Editing a nanobody against a family 2 glycosyltransferase

The target is a glycosyltransferase family 2 protein from an uncultured Oscillibacter species.

Target sequence: MISVIMLTYNRERLVSRAIESILNQTYRDFEFLIVDNGSTDKSGKIADTYAKQDARIRVIHRERGNIGAGRNTGLDAARGAYITFLDDDDWVEPDFLAFLWKMLEGSGADISICGTLGTIL

Starting nanobody, numbered sequentially along the chain like the target: DVQLVESGGGVVQPGGSLRLSCVASGYTSSINSYGWYRQAPGKEREKVAHIFSLGSTPYADSAKGRFTISRDESKNTVYLQMNSLRPEDTAAYYCRAVSPRRRASYWGQGTLVTVSS

Predicted starting complex, target first:
């Protein structure tokens, strides 16, 4: 299982495409952790709406903090064998997780870094 | 399984418009979303636009404001309306259908768009 972690803050115009691109993945064995970092716009409510429609989505609302604190909230809740991060203003190819799974399975890496295909070992 | 046939490509002058169509057939009830991609000679294939099942329609930066993706579910057809065409839009354009339930995506064979001065 892959844990996809997305930190979101005030991205109400863009967060839906990020979320739907993950729901569109051909690799299905994932959880999607959306950490709402104290949004004041509709970002948190949008995430909650998607979570009601797909049980793989978990939304965590927290007070606004720095990016590291928000990502640690997601890491603490993650249950997957592999972790990847997604920016709330991006959208990914349908085979993104399938490709990541293939790369990580072959390498033994379980930590990602920046971008759509990042890994931190 | 799922077959995709693109049409509507051709030769246009800069500033012109084209509407691409992609008709899906076969097991179309499994299709969750569609995308348009393009590949110019000597370049990698790049995403252009996507239409997700729940309404999001993201565009590549190069397409924003000029291209519009839409779908007609009754006809199993996805469209790409391309306006204000430029020579750099010259490419083969490919339709992609995505079926997460089948753990697969499908490609059309492409339609050629040439924007020539």

All structures and outcomes here are computed predictions, and none comes from a binding measurement.

1. The first variant applies S33→Q + S56→N + R103→Y to the starting nanobody. In CDR1, S33 hydrogen-bonds to target N24; in CDR2, S56 lies against target R17 and hydrogen-bonds to target E20; in CDR3, R103 rests on target R28 despite their shared positive charge. Judged against the start, the variant's predicted hold on the target is far looser. No reliable pose emerges, and the three edits cannot be told apart.

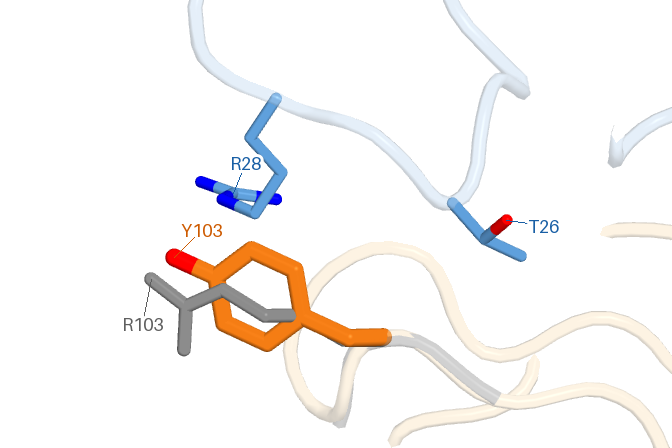
R103→Y near target T26 and R28, laid onto the earlier pose, with the old side chain gray, the new one orange and target residues blue. In every panel, a dashed line is a polar contact in that particular model; the discussion ignores those that don't recur across predictions.

2. P58→A trims a CDR2 proline that sits against target R17 and W91. For predicted binding, the edit is harmful. Alanine keeps the contact with W91 but loses R17. Binder K47 also gives up its hydrogen bond to the W91 backbone, while binder H50 gains one to target N24. Removing the ring may let this face of the nanobody settle differently. The start remains the running best.

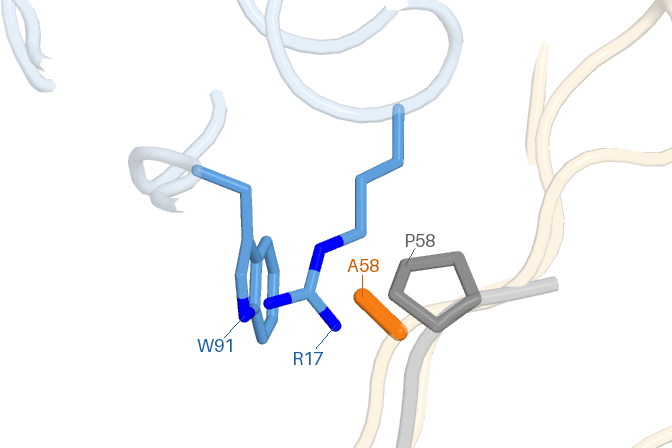
P58→A beside target R17 and W91.

3. S56→T adds a methyl group to the serine that touches target R17 and bonds to target E20 through both backbone and side chain. Predicted binding improves. Threonine retains the R17 contact and the side-chain bond to E20, though the backbone bond disappears. No new contact explains the gain, but a branched side chain may hold the hydroxyl more steadily toward the carboxylate. S56→T is carried into the running best.

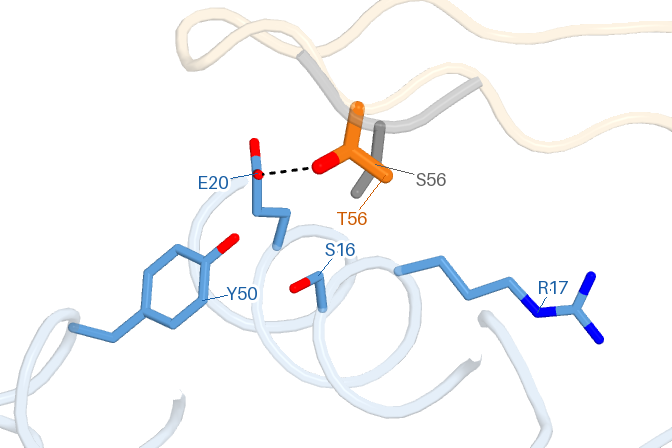
S56→T among target S16, R17, E20 and Y50.

4. T56→S + R101→L + R103→Y restores the serine facing target R17 and E20 and replaces two CDR3 arginines: R101, which grazes target R28, and R103, which lies against it. Compared with the running best, the modelled hold is much looser, with no dependable pose. Since the start binds in the model with S56, the CDR3 pair is the likely cause, even though it removes like charges near R28.

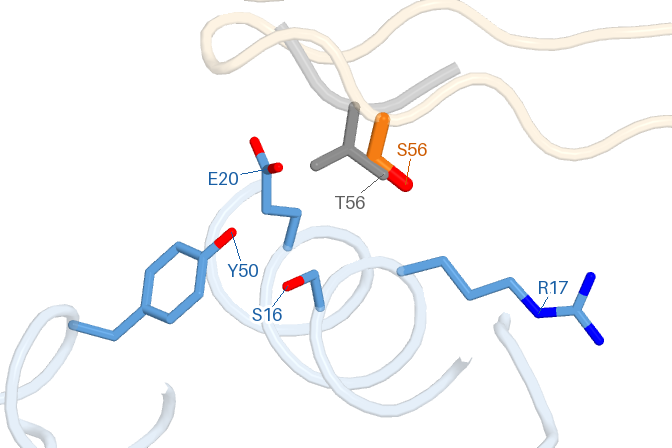
T56→S among target S16, R17, E20 and Y50.

5. G55→D + R101→S + R103→P puts an acid on a CDR2 glycine at the edge of target E20, and again replaces the arginines near target R28. The combination is very harmful to predicted binding, and the model finds no convincing placement. Aspartate could repel E20, proline could distort CDR3, or the arginines could be missed; this variant cannot say which.

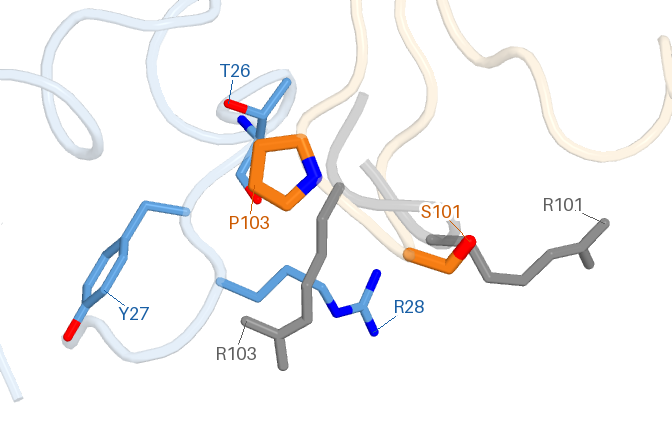
R103→P and R101→S near target T26, Y27 and R28, laid onto the earlier pose.

6. S33→N swaps the small hydroxyl that hydrogen-bonds to target N24 for a longer amide. Predicted binding worsens sharply, leaving no trustworthy pose to inspect. An amide can in principle pair with another asparagine, but it needs different spacing from a serine, which this particular design may not provide. S33 stays in the running best.

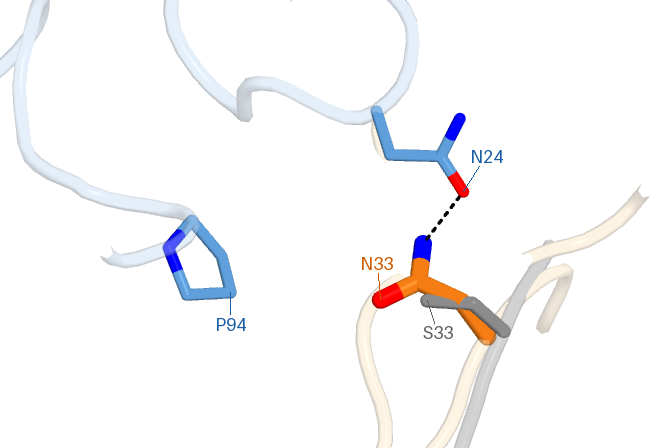
S33→N near target N24 and P94.

7. P58→A returns, now with T56 nearby, again removing the ring that touches target R17 and W91. The variant's computed hold is about as firm as that of the running best. This time alanine reaches both target residues, although binder L54 loses contact with target Y50. The cost seen in variant 2 thus appears to depend on the neighboring sequence. The edit is not kept.

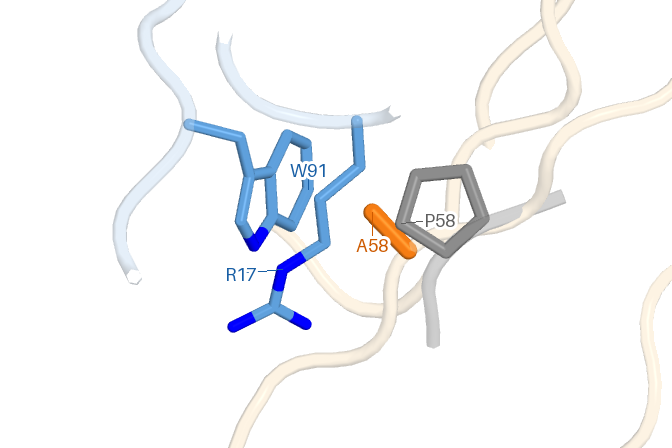
P58→A next to target R17 and W91.

8. Y59→D replaces a CDR2 tyrosine that only brushes target R17 and W91. For predicted binding, the edit is severely harmful. No credible pose is found, even though an acid near an arginine looks attractive. The tyrosine's faint contacts do not explain so large a loss; in this design it may help support the loop. The running best is unchanged.

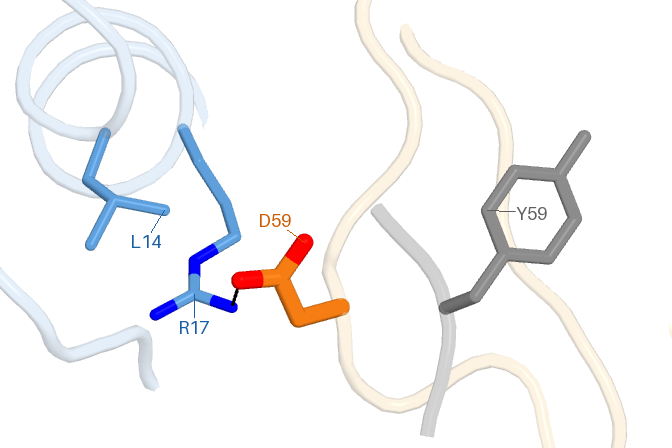
Y59→D near target L14 and R17.

9. P58→A + R96→L + P100→T edits CDR2 and CDR3 together. Binder P58 touches target R17 and W91, R96 forms salt bridges with target E93 and D95 while resting on P94, and P100 lies against target N24 and Q25. Predicted binding improves. A58 keeps its partners, L96 retains only P94, and T100 retains N24. The backbone of binder Y59 gains a hydrogen bond to W91, while binder Y37 loses its bond to E93 and binder L54 leaves target Y50. Leucine plausibly suits the nonpolar proline ring, and exposed salt bridges often contribute little, but no single edit can take the credit. All three join T56 in the running best.

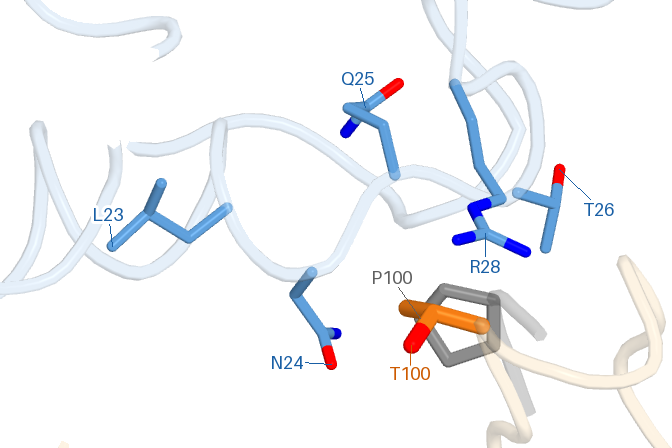
P100→T beside target L23, N24, Q25, T26 and R28.

10. Y59→D is applied to the new running best, where the backbone of Y59 hydrogen-bonds to target R17 and W91. The variant's predicted hold is neither appreciably firmer nor looser. Aspartate preserves those bonds and adds a salt bridge to R17, while binder V98 loses contact with target N24. With the backbone now engaged, the side chain may matter less than in variant 8. The new charge pair brings no net gain, so Y59 stays.

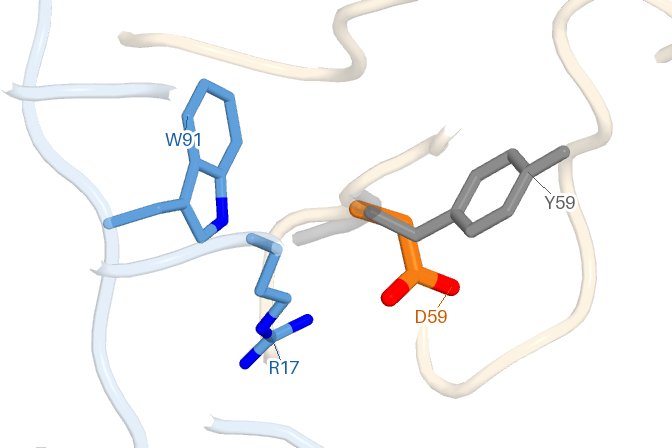
Y59→D beside target R17 and W91.

11. A58→L + Y59→F + R101→Y enlarges the alanine against target R17 and W91, removes the hydroxyl from the backbone-bonded tyrosine next to it, and makes the arginine skirting target R28 aromatic. These edits are strongly harmful to modelled binding, and no reliable pose remains. Leucine may be too large for a spot that accepts proline or alanine, though the other edits could also be responsible.

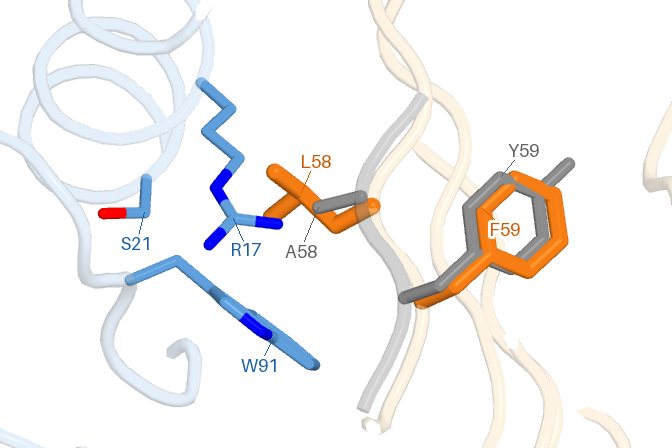
A58→L and Y59→F near target R17, S21 and W91.

12. T56→L + A58→D + R103→H alters three contact residues. T56 lies against target S16, R17 and E20 and hydrogen-bonds to E20; A58 touches target R17 and W91; R103 meets target R28. Predicted binding worsens greatly, with no well-defined pose. Leucine cannot supply the hydroxyl for E20, and aspartate brings charge against a tryptophan ring. Either could hurt, as could the loss of R103.

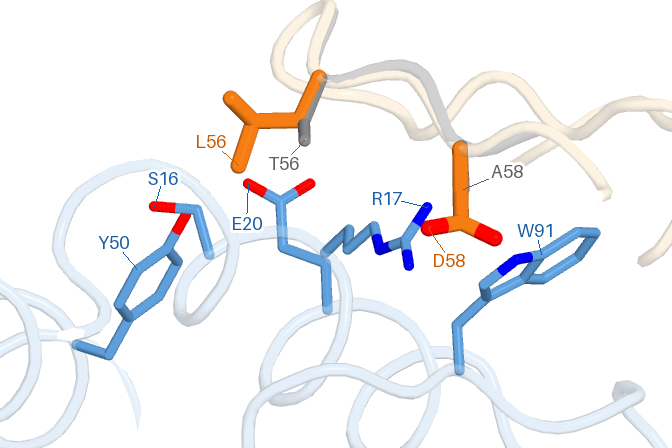
T56→L and A58→D near target S16, R17, E20, Y50 and W91, laid onto the earlier pose.

13. S33→T adds a methyl group to the serine bonded to target N24. Against the running best, the predicted hold is far looser. Threonine still bonds to N24, but binder H50 loses its own hydrogen bond to that residue and picks up contact with target P94. These modest shifts do not account for the size of the drop, although branching close to the backbone may fit poorly here. The edit is discarded.

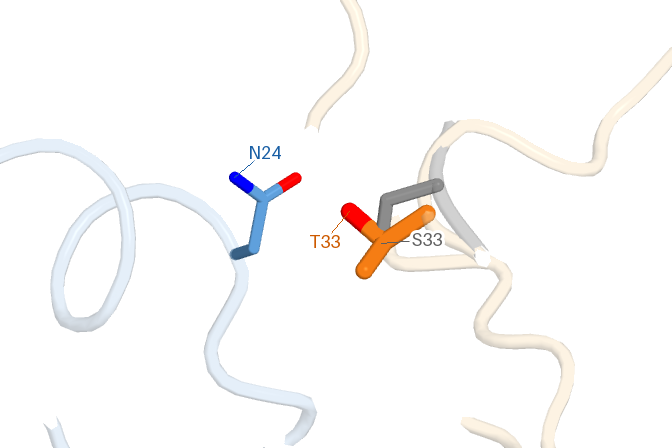
S33→T beside target N24.

14. S33→N again replaces the serine that hydrogen-bonds to target N24, this time with A58, L96 and T100 present. For predicted binding, the edit is beneficial. N33 rests against N24 without a hydrogen bond, and binder S53 now bonds to N24 through backbone and side chain. Binder H50 trades its N24 bond for contact with target P94, and binder V98 leaves N24. The gain plausibly comes from recruiting S53, an arrangement the design in variant 6 may have been unable to reach. N33 enters the running best.

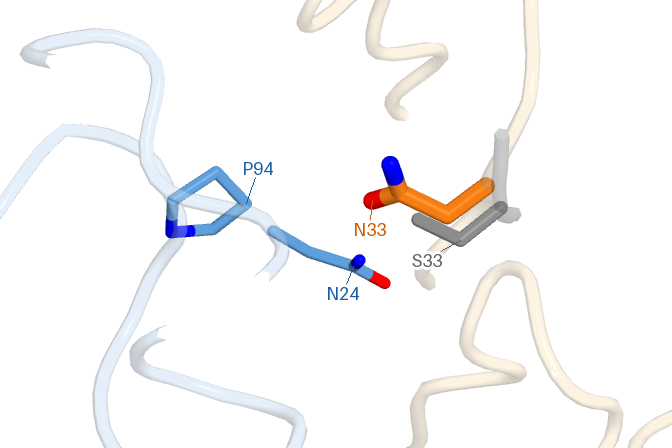
S33→N beside target N24 and P94.

15. Y59→P changes a residue whose backbone, in the current running best, hydrogen-bonds to target R17. Predicted binding worsens. The backbone bond goes to target W91 instead, and binder F52 gains contact with W91. Aspartate kept the R17 bond in variant 10, so proline's restricted backbone geometry may be what costs it here. Y59 is retained.

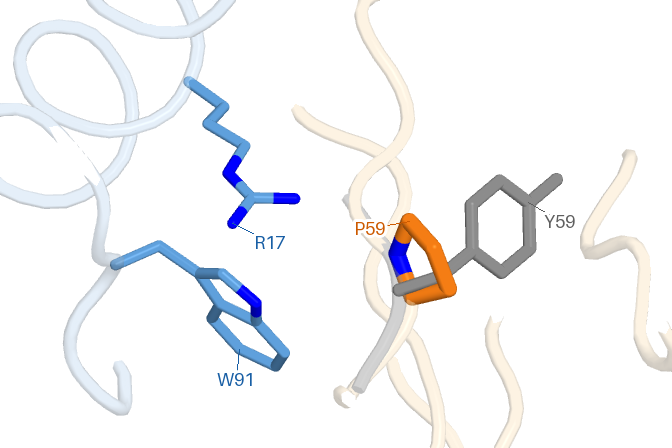
Y59→P near target R17 and W91.

16. L96→F puts an aromatic ring in place of the CDR3 leucine resting on target P94. The variant's computed hold is much looser than that of the running best, and it cannot be placed with confidence. Aromatic rings often stack well on proline, but this space has accepted the more flexible arginine and leucine and may not fit a broad, rigid group. L96 stays.

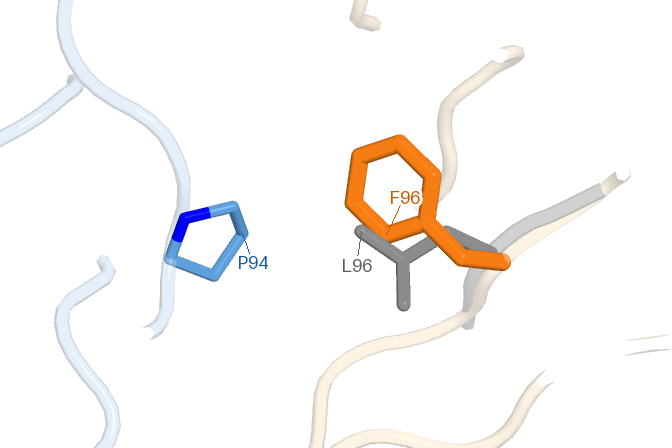
L96→F near target P94, laid onto the earlier pose.

17. S105→H replaces a CDR3 serine that hydrogen-bonds to target D95. For predicted binding, the edit is highly harmful. Histidine no longer meets D95; it bonds to the backbone of target N24 and touches target T26. The change of partners suggests a shifted pose, perhaps because the ring cannot fit where the small hydroxyl sits. S105 is kept.

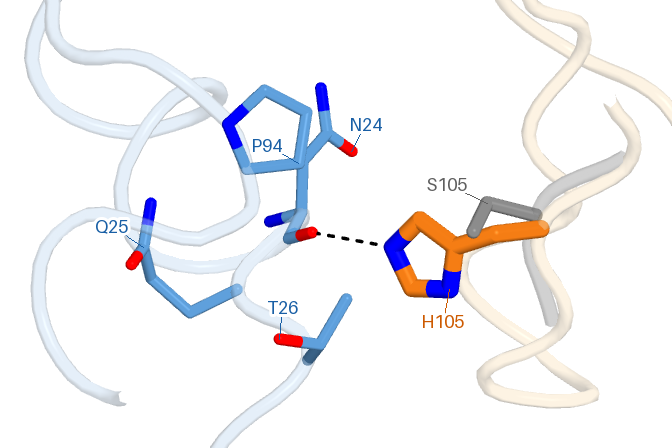
S105→H near target N24, Q25, T26 and P94, with the old binder laid onto the new pose.

The overall best is variant 14, which carries S33→N + S56→T + P58→A + R96→L + P100→T. It has a confidently modelled interface and is predicted to bind far better than the start.

Final sequence: DVQLVESGGGVVQPGGSLRLSCVASGYTSSINNYGWYRQAPGKEREKVAHIFSLGTTAYADSAKGRFTISRDESKNTVYLQMNSLRPEDTAAYYCLAVSTRRRASYWGQGTLVTVSS

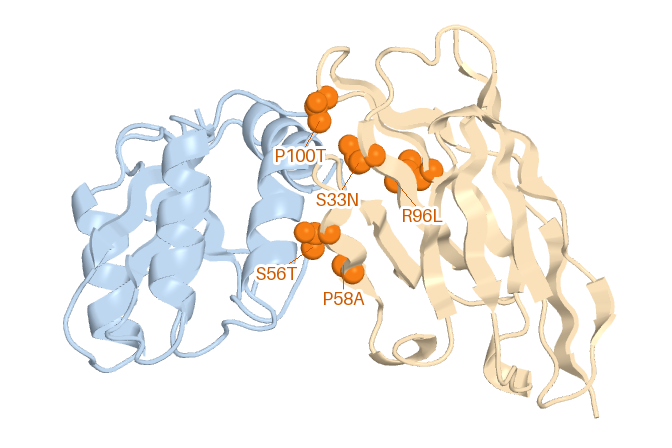
The final complex, with the target pale blue, the binder pale orange and side chains that differ from the start shown as orange spheres.

Along the target helix bearing R17, E20, S21 and N24, the predictions favor compact polar residues around the binder's aromatic F52. Binder position 56 does best with threonine, offering a hydroxyl to E20. Target N24 is met by binder N33, S53 and T100, but asparagine at 33 helps only after the edits at 58, 96 and 100, and threonine at 33 fares badly.

On the target loop from D90 to D95, the favored design places binder K47 against D90 and W91, H50 against W91 and P94, and Y37 against E93, although these positions are never edited. Binder position 58 appears to suit a small nonpolar side chain between target R17 and W91, with the backbone of binder 59 bonding to R17. Binder L96 and V98 cover target P94, and a small hydroxyl at binder 105 serves target D95.

The predictions argue against proline at binder 59, phenylalanine at 96 and histidine at 105. They also counsel keeping binder R101 and R103 despite nearby target R28: every variant replacing either fares much worse, though neither is edited alone. Charge pairing by itself is a poor guide here, since predicted binding improves in a variant that loses salt bridges and merely holds in one that adds a salt bridge.